Designing a minibinder against a DUF3299 protein

The chemical problem at this site was to cover a mixed surface, where aromatic rings, prolines and other nonpolar groups lay among hydroxyls, backbone polar groups and acidic loops. The target was the DUF3299 domain-containing protein from Luteolibacter pohnpeiensis, and the sequence used may be a single domain of it. Every structure and outcome here came from computation, and none from an assay.

Target sequence: MKMMKITYIMGCLPLLLSNVSAKANDGSVKIVTFKLLGLGSHPDGRPPIYPRSINELAGKKVKITGFVSPYDDPNHMIKLMLTEGAVGCFFCNPPEENGVVLVRFPKNAKPLKWDSDTLTIEGVFHLMGSDKNDDESNGFMYIIDDARVVK

Starting binder: PRRISVEEKDGRATVRIESGGKSASFDFDDPDRPEDYEELRDKARNSGIDIDSPVFFRHLRAFLLLLFRFPDLPLPPQ

The predicted pose of the binder on its target:
């Protein structure tokens, strides 16, 4: 017996240290462009189709710059839409479904006031249908959660 | 090419969609009434204009919100 006093030492398995391949948590921020997102498609009545270059971003921290569209109250935005083109140009060149990102800020974040400029947003990237209980995100091909404004 | 125009008068905004010699329009007076966006969508479809895009209607609502509810905010965008 005895143990060893360090019985919970888990001295059993250095192999436990080596068997986990958690490549998705490398910590780097992936730069995303609307040109890349434009490679996704959403055929009528079918799930969206994403190339590998978009699928591999799911769950990762990303950064994207775009024009801001209000989602609800433009004086107190806790959510917004990013597009490649400005909202005023919307009527000249309306965005495609694959050219819009829903951005959701943490509940404790200070609400933003819309001022019709571009923003650079960093947060956790998700694809449509990543959470079946999230009806709001099921209406967008691209979502960024836990977002913050960065420089 | 699709042409969209918005003309505001007397508390109403006429949104007109034109494409290929076809047109549809709706007079909005409240940006927060979902059935009015469905009506414009139905009018466009019945006129043969393909505009069944949730993104289009979300951005239209954003524009109408600025027009009706937030006139002191800067115009979109640069």
């Amino acid at each position: 017996m005895k143990m060893m006093k360090i019985t919970y030492i888990m001295g059993c398995l250095p192999l436990l240290l080596s068997n986990v391949s958690a490549k998705a948590n490398d910590g780097s921020v992936k730069i995303v462009t609307f040109k890349l997102l434009g490679l996704g498609s959403h055929p009528d009545g079918r799930p969206p189709i994403y190339p590998r270059s978009i699928n591999e971003l799911a769950g990762k921290k990303v950064k994207i710059t775009g024009f801001v569209s209000p989602y609800d109250d433009p004086n107190h935005m806790i959510k917004l839409m990013l597009t490649e083109g400005a909202v005023g140009c919307f009527f000249c060149n309306p965005p495609e479904e694959n050219g819009v990102v829903l951005v959701r800020f943490p509940k404790n974040a200070k609400p933003l006031k819309w001022d019709s400029d571009t923003l650079t947003i960093e947060g956790v990237f998700h694809l449509m249908g990543s959470d079946k209980n999230d009806d709001e995100s099921n209406g967008f091909m691209y979502i960024i959660d836990d977002a913050r404004v960065v420089k | 090419p699709r042409r969209i125009s918005v003309e505001e008068k007397d508390g109403r905004a006429t949104v007109r969609i034109e494409s290929g010699g076809k047109s549809a329009s709706f007079d909005f007076d409240d940006p927060d009434r979902p059935e009015d966006y469905e009506e414009l969508r139905d009018k466009a479809r019945n006129s043969g204009i393909d505009i069944d895009s949730p993104v289009f209607f979300r951005h239209l609502r954003a524009f109408l919100l600025l027009l009706f509810r937030f006139p002191d905010l800067p115009l979109p965008p640069q």

The 78-residue binder met the target mainly through its second helix and the loop after it, while Ile4 and Val6 on its first strand lay against the target's Phe91. Each variant made one edit to the running best and was compared with it. Edits always refer to binder residues.

His59Met, in the second helix, made predicted affinity rise sharply. The histidine had hydrogen bonded to the target's Ser69 while sitting among Met81, Thr83, Phe90, Pro95 and Val100. Methionine gave up the hydrogen bond but stayed in contact with all of these residues. A flexible, nonpolar chain probably suited this largely hydrophobic pocket better than a polar ring. This variant became the running best.

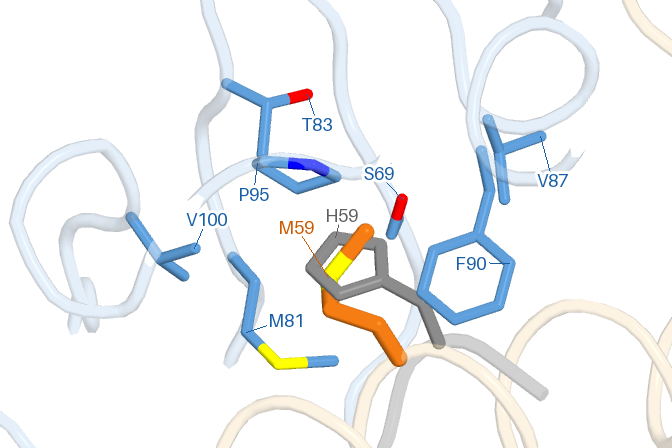
His59Met beside the target's Ser69, Met81, Phe90 and Val100, with the old side chain gray, the new one orange and target residues blue. In every panel, a dashed line is a polar contact in that particular model; a bond that most other predictions lack is treated as absent in the text.

Leu66Ile, farther along the helix, left predicted affinity about level. Leucine had reached the target's Pro70, Pro74 and Trp114, whereas isoleucine touched only Pro70. Elsewhere the binder's Phe56 picked up the target's Pro94, and a few other contacts lapsed. Keeping the same size and nonpolar character was apparently enough to hold even, and Leu66 stayed.

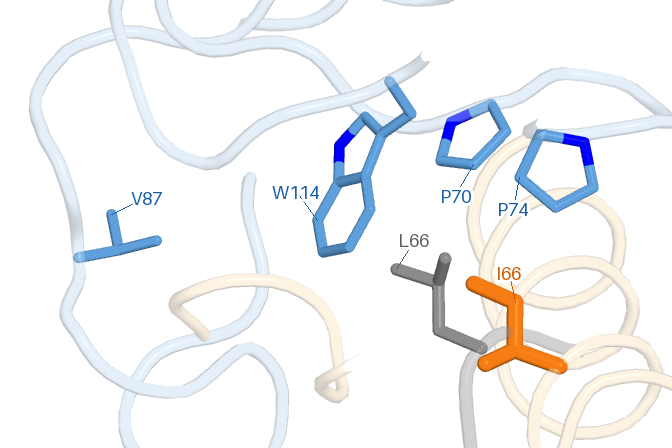
Leu66Ile with the target's Pro70, Pro74, Val87 and Trp114.

With Leu65Phe, at the neighboring helix position, the design was predicted to bind more weakly. Both side chains lay against the target's Asp72, and the binder's Arg58 even gained a hydrogen bond to the backbone of the target's Asn138. The contacts did not explain the decline, and the edit was dropped.

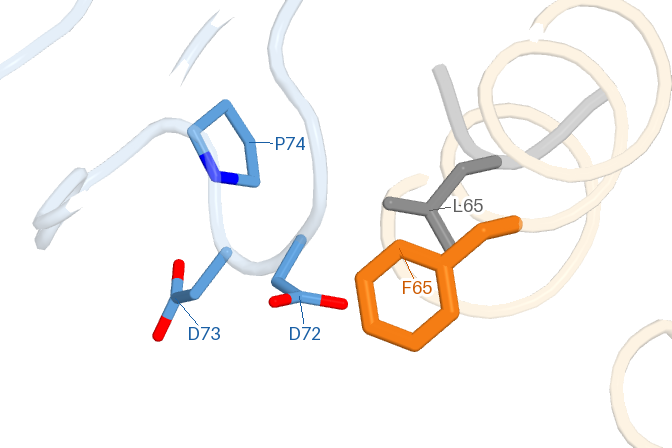
Leu65Phe with the target's Asp72, Asp73 and Pro74.

Leu66Phe was expected to be a much weaker binder. Where leucine had fitted against the target's Pro70, Pro74 and Trp114, the phenylalanine variant had no reliably modelled placement on the target. Since isoleucine had been tolerated, the likely difficulty was a ring too bulky and rigid for the space.

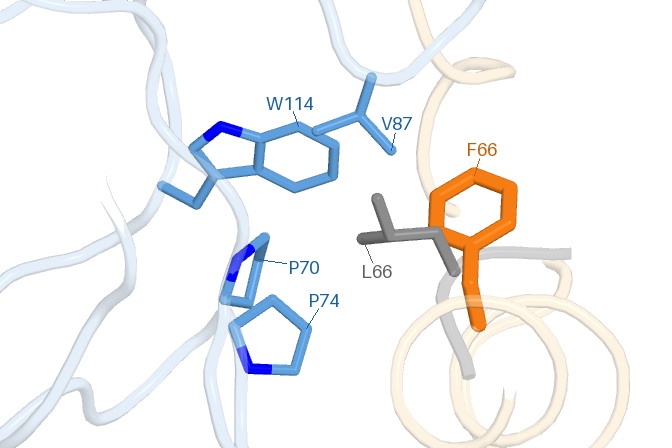
Leu66Phe with the target's Pro70, Pro74, Val87 and Trp114.

Pro54Lys, near the start of the second helix, made no real difference to predicted affinity. Lysine rested against the target's Gly139, as proline had. Although that target loop carried Asp135 and Glu136, the new positive charge formed no salt bridge, which may be why it brought no gain. Pro54 was retained.

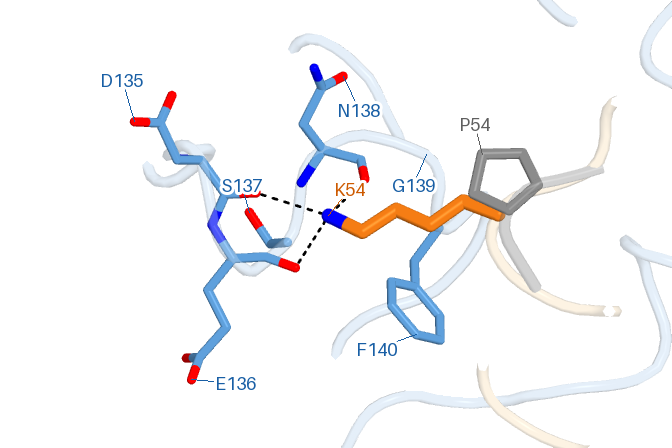
Pro54Lys beside the target's loop from Asp135 to Phe140.

Predicted affinity fell with Leu66Thr. Threonine kept the contact with the target's Trp114 but reached neither Pro70 nor Pro74, and the binder's Phe56 and Leu73 lost their respective contacts with the target's Phe90 and Trp114. Together, the substitutions at position 66 suggested a need for a medium-sized aliphatic side chain, with threonine too small and polar.

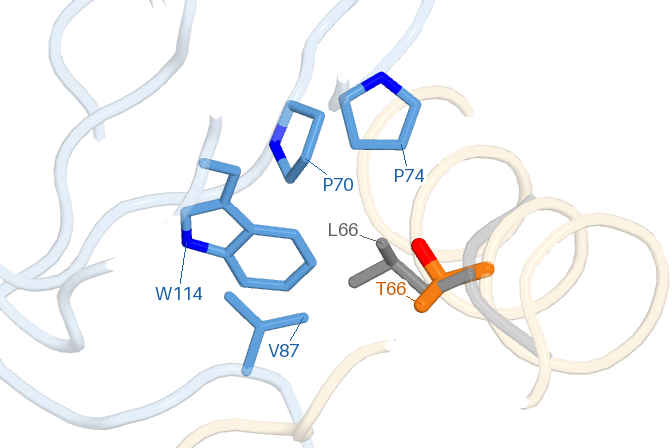
Leu66Thr with the target's Pro70, Pro74, Val87 and Trp114.

Met59Asp was predicted to bind far more weakly. Methionine had filled the pocket lined by the target's Met81, Phe90, Pro95 and Val100, and with aspartate the complex could not be modelled with confidence. Burying a short, charged group there would mean stripping away its water with little in return, an explanation consistent with methionine's advantage over histidine.

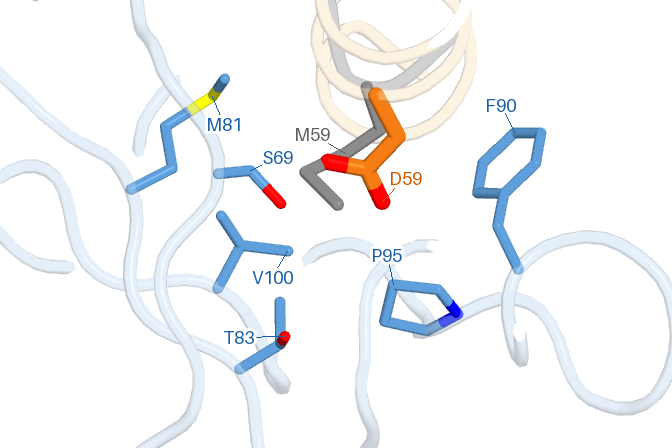
Met59Asp, laid onto the earlier design's pose, with the target's Ser69, Met81, Phe90 and Val100.

Pro76Ser, in the loop near the binder's C-terminus, was expected to be a stronger binder. Proline had touched the target's Ala86, Val87, Gly88 and Trp114, while serine made no lasting contact. New contacts appeared along the helix instead, joining the binder's Val55, Ala62 and Arg69 to the target's Glu97, Ser69 and Pro74, respectively, although the binder's Pro54 left Gly139. Freeing the tail may have let the helix settle better. The running best now carried Met59 and Ser76.

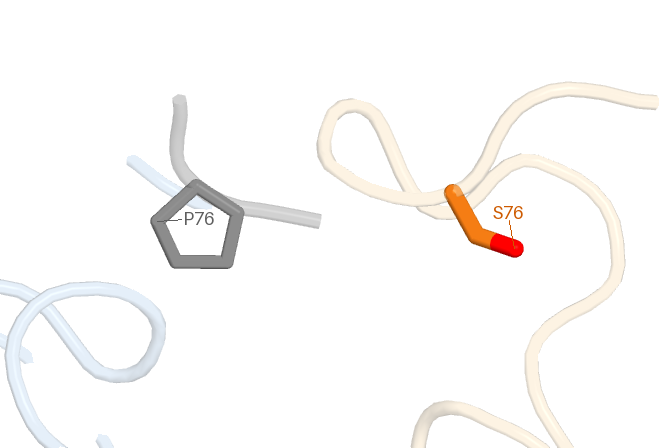
Pro76Ser, with the old binder laid onto the new pose and no target residue near enough to be drawn.

Val55Ala, early in the second helix, lowered predicted affinity. Valine had lain against the target's Glu97 and Val100; alanine touched Val100 and Phe140, and the binder shifted. Its Arg69 lost contact with the target's Pro74 and Asn75, and its Asp50 came near the target's like-charged Asp44. Valine's extra bulk probably helped keep the helix in position, and it stayed.

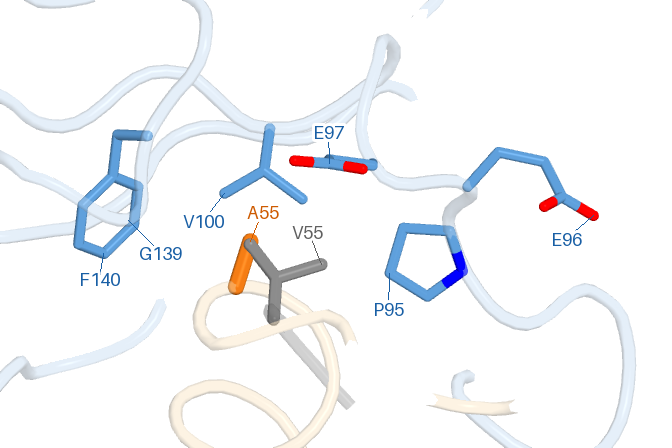
Val55Ala with the target's Pro95, Glu97, Val100 and Phe140.

Arg61Leu, in the middle of that helix, was predicted to bind more weakly. Arginine had hydrogen bonded to the backbone of the target's Tyr71 and formed a salt bridge with Asp72. Leucine could do neither and found no steady partner, and the binder's Leu65 also lost its contact with that aspartate. This polar edge seemed to call for a long hydrogen bond donor.

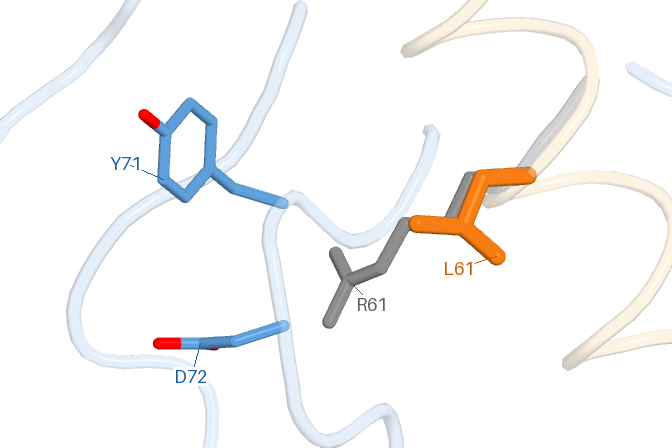
Arg61Leu with the target's Tyr71 and Asp72.

Predicted affinity rose with Ala62Gly, one residue along. Alanine had sat against the target's Ser69 and Pro70, whereas glycine only grazed Pro70, and the binder's Arg58 gained a hydrogen bond to the backbone of the target's Glu136. Glycine usually costs a helix some stability, but removing the methyl group may have eased a close approach to the target. Gly62 joined Met59 and Ser76 in the running best.

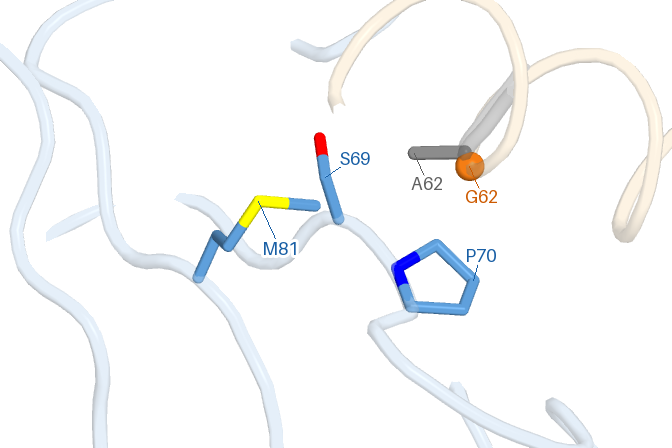
Ala62Gly with the target's Ser69, Pro70 and Met81.

Arg61Ala was expected to be a weaker binder. In the new running best, Arg61 still bonded to the backbone of the target's Tyr71, though it no longer formed the salt bridge. Alanine made no steady contact, and the binder's Arg58 lost its hydrogen bonds to the backbone of the target's Glu136 and Asn138. Arg61 therefore seemed to support polar contacts beyond its own.

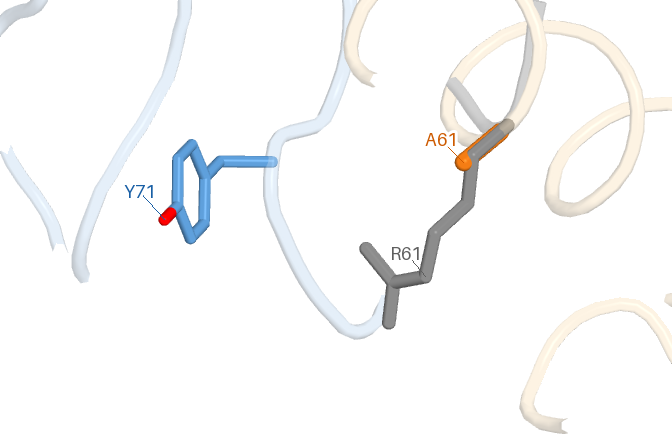
Arg61Ala with the target's Tyr71.

Leu60Glu, also in the second helix, sent predicted affinity steeply down. Leucine had rested on the target's Phe90, and the glutamate variant yielded no dependable binding arrangement. A carboxylate is a poor partner for the face of an aromatic ring, and it may also have disturbed the binder's own packing. Leu60 was kept.

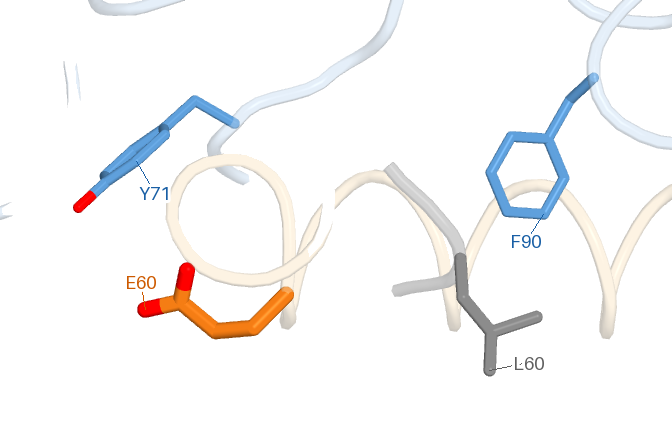
Leu60Glu, laid onto the earlier design's pose, with the target's Tyr71 and Phe90.

With Arg61Thr, the design was predicted to bind much more weakly. Threonine did not replace the hydrogen bond to the target's Tyr71. The binder's Arg58 again lost its bonds to the target backbone, and Met59 lost the target's Pro95; a new salt bridge from the binder's Arg69 to the target's Asp73 did not compensate. Every replacement at position 61 lacked arginine's reach and charge, and threonine's poor fit to helices may have added to the cost.

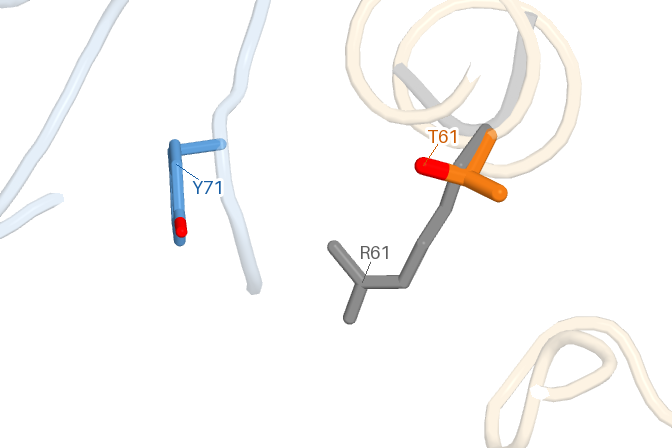
Arg61Thr with the target's Tyr71.

Leu65Phe, now made alongside Gly62 and Ser76, left predicted affinity essentially unchanged. The ring kept leucine's contact with the target's Asp72 and added Pro74, while the binder's Arg58 stopped packing against the target's Tyr71. The earlier penalty for this edit thus seemed to depend on the surrounding design. With no gain in either setting, Leu65 remained.

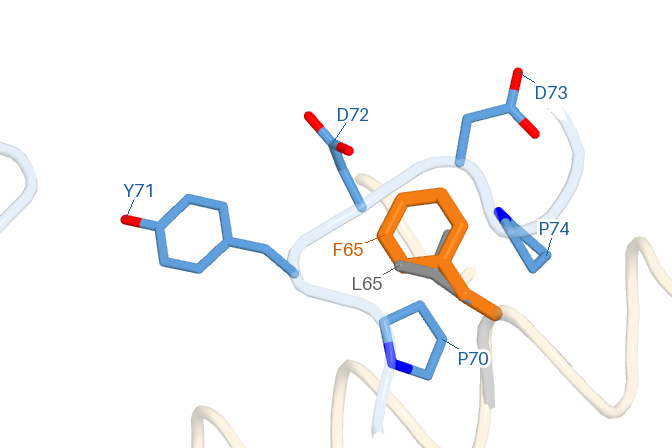
Leu65Phe with the target's Pro70, Tyr71, Asp72 and Pro74.

Val6Ile, on the first strand, was predicted to bind about as tightly as the running best. Either side chain lay against the target's Phe91, and the added carbon found no new partner. A branched nonpolar residue of either size appeared adequate, and the edit was not carried forward.

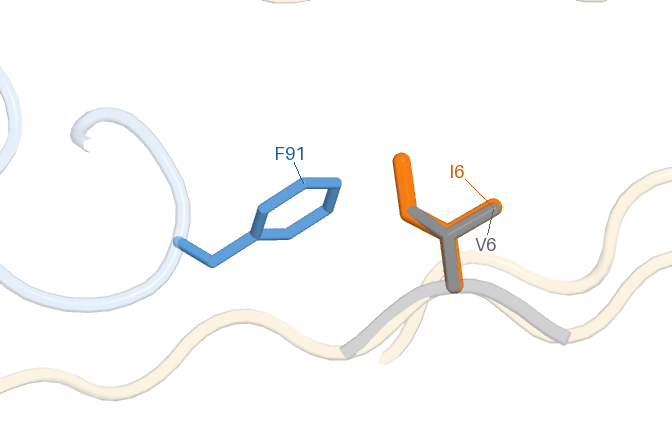
Val6Ile with the target's Phe91.

Pro54Leu brought a large fall in predicted affinity. Proline had rested against the target's Gly139, while leucine only brushed Asn138 and Gly139. Farther along the helix, the binder's Met59 lost the target's Ser69, and its Arg69 lost Pro74 and Asn75. Lysine had been tolerated here in an earlier design, so loss of the proline ring alone was an unlikely cause, and the local contacts did not account for the size of the effect.

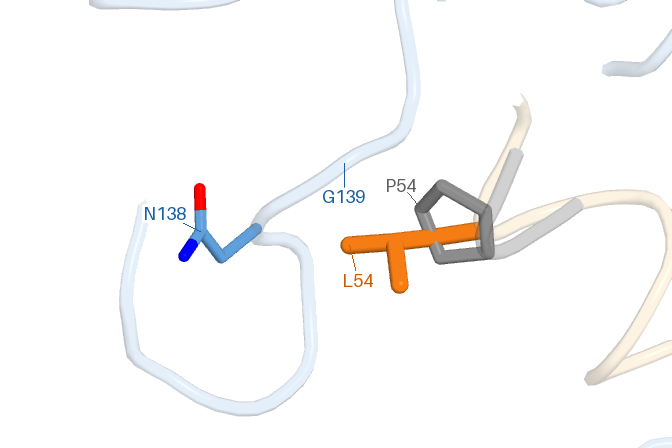
Pro54Leu with the target's Asn138 and Gly139.

Arg58Tyr, in the second helix, held predicted affinity roughly steady. Arginine had hydrogen bonded to the target's Tyr71 and to the backbone of Glu136 and Asn138, while also lying against Tyr71 and Phe140. Tyrosine made none of those bonds but packed against the target's Met81 and Phe140. Nonpolar contact plausibly made up for the polar bonds, and Arg58 stayed.

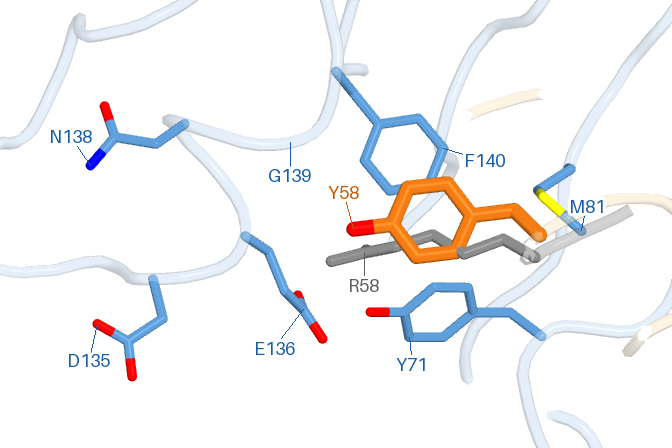
Arg58Tyr with the target's Tyr71, Met81, Glu136, Asn138 and Phe140.

The best design overall carried His59Met, Ala62Gly and Pro76Ser. Its interface was modelled with confidence, and it was predicted to bind far more tightly than the starting binder.

Final binder: PRRISVEEKDGRATVRIESGGKSASFDFDDPDRPEDYEELRDKARNSGIDIDSPVFFRMLRGFLLLLFRFPDLPLSPQ

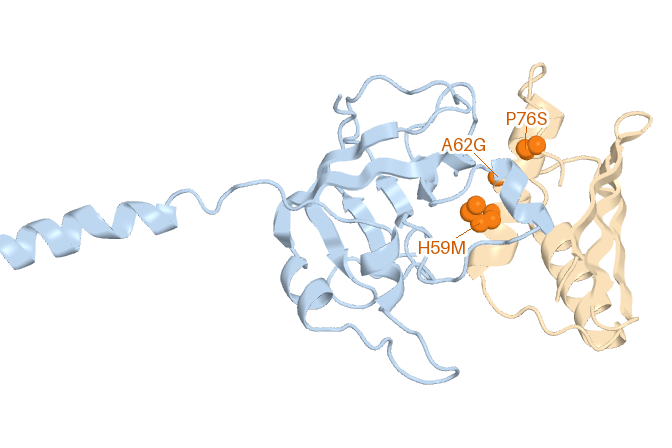
The whole final complex, with the target pale blue, the binder pale orange and the side chains that differ from the start as orange spheres.

The predictions favored a nonpolar face on the binder's second helix. That meant methionine at position 59 for the pocket around the target's Met81, Phe90 and Val100, leucine at 60 against Phe90, valine over alanine at 55, and leucine or isoleucine at 66 near the target's Pro70. On the first strand, valine or isoleucine at 6 covered the target's Phe91. At the polar edge, they favored arginine at 61 to reach the backbone of the target's Tyr71, while position 58 accepted arginine or tyrosine. Less contact was preferred in two places, with glycine at 62 and serine at 76.

The predictions argued against acidic residues at binder positions 59 and 60, a bulky ring or a small polar group at 66, shorter uncharged side chains at 61, and leucine at 54. Phenylalanine at 65 was neutral at best.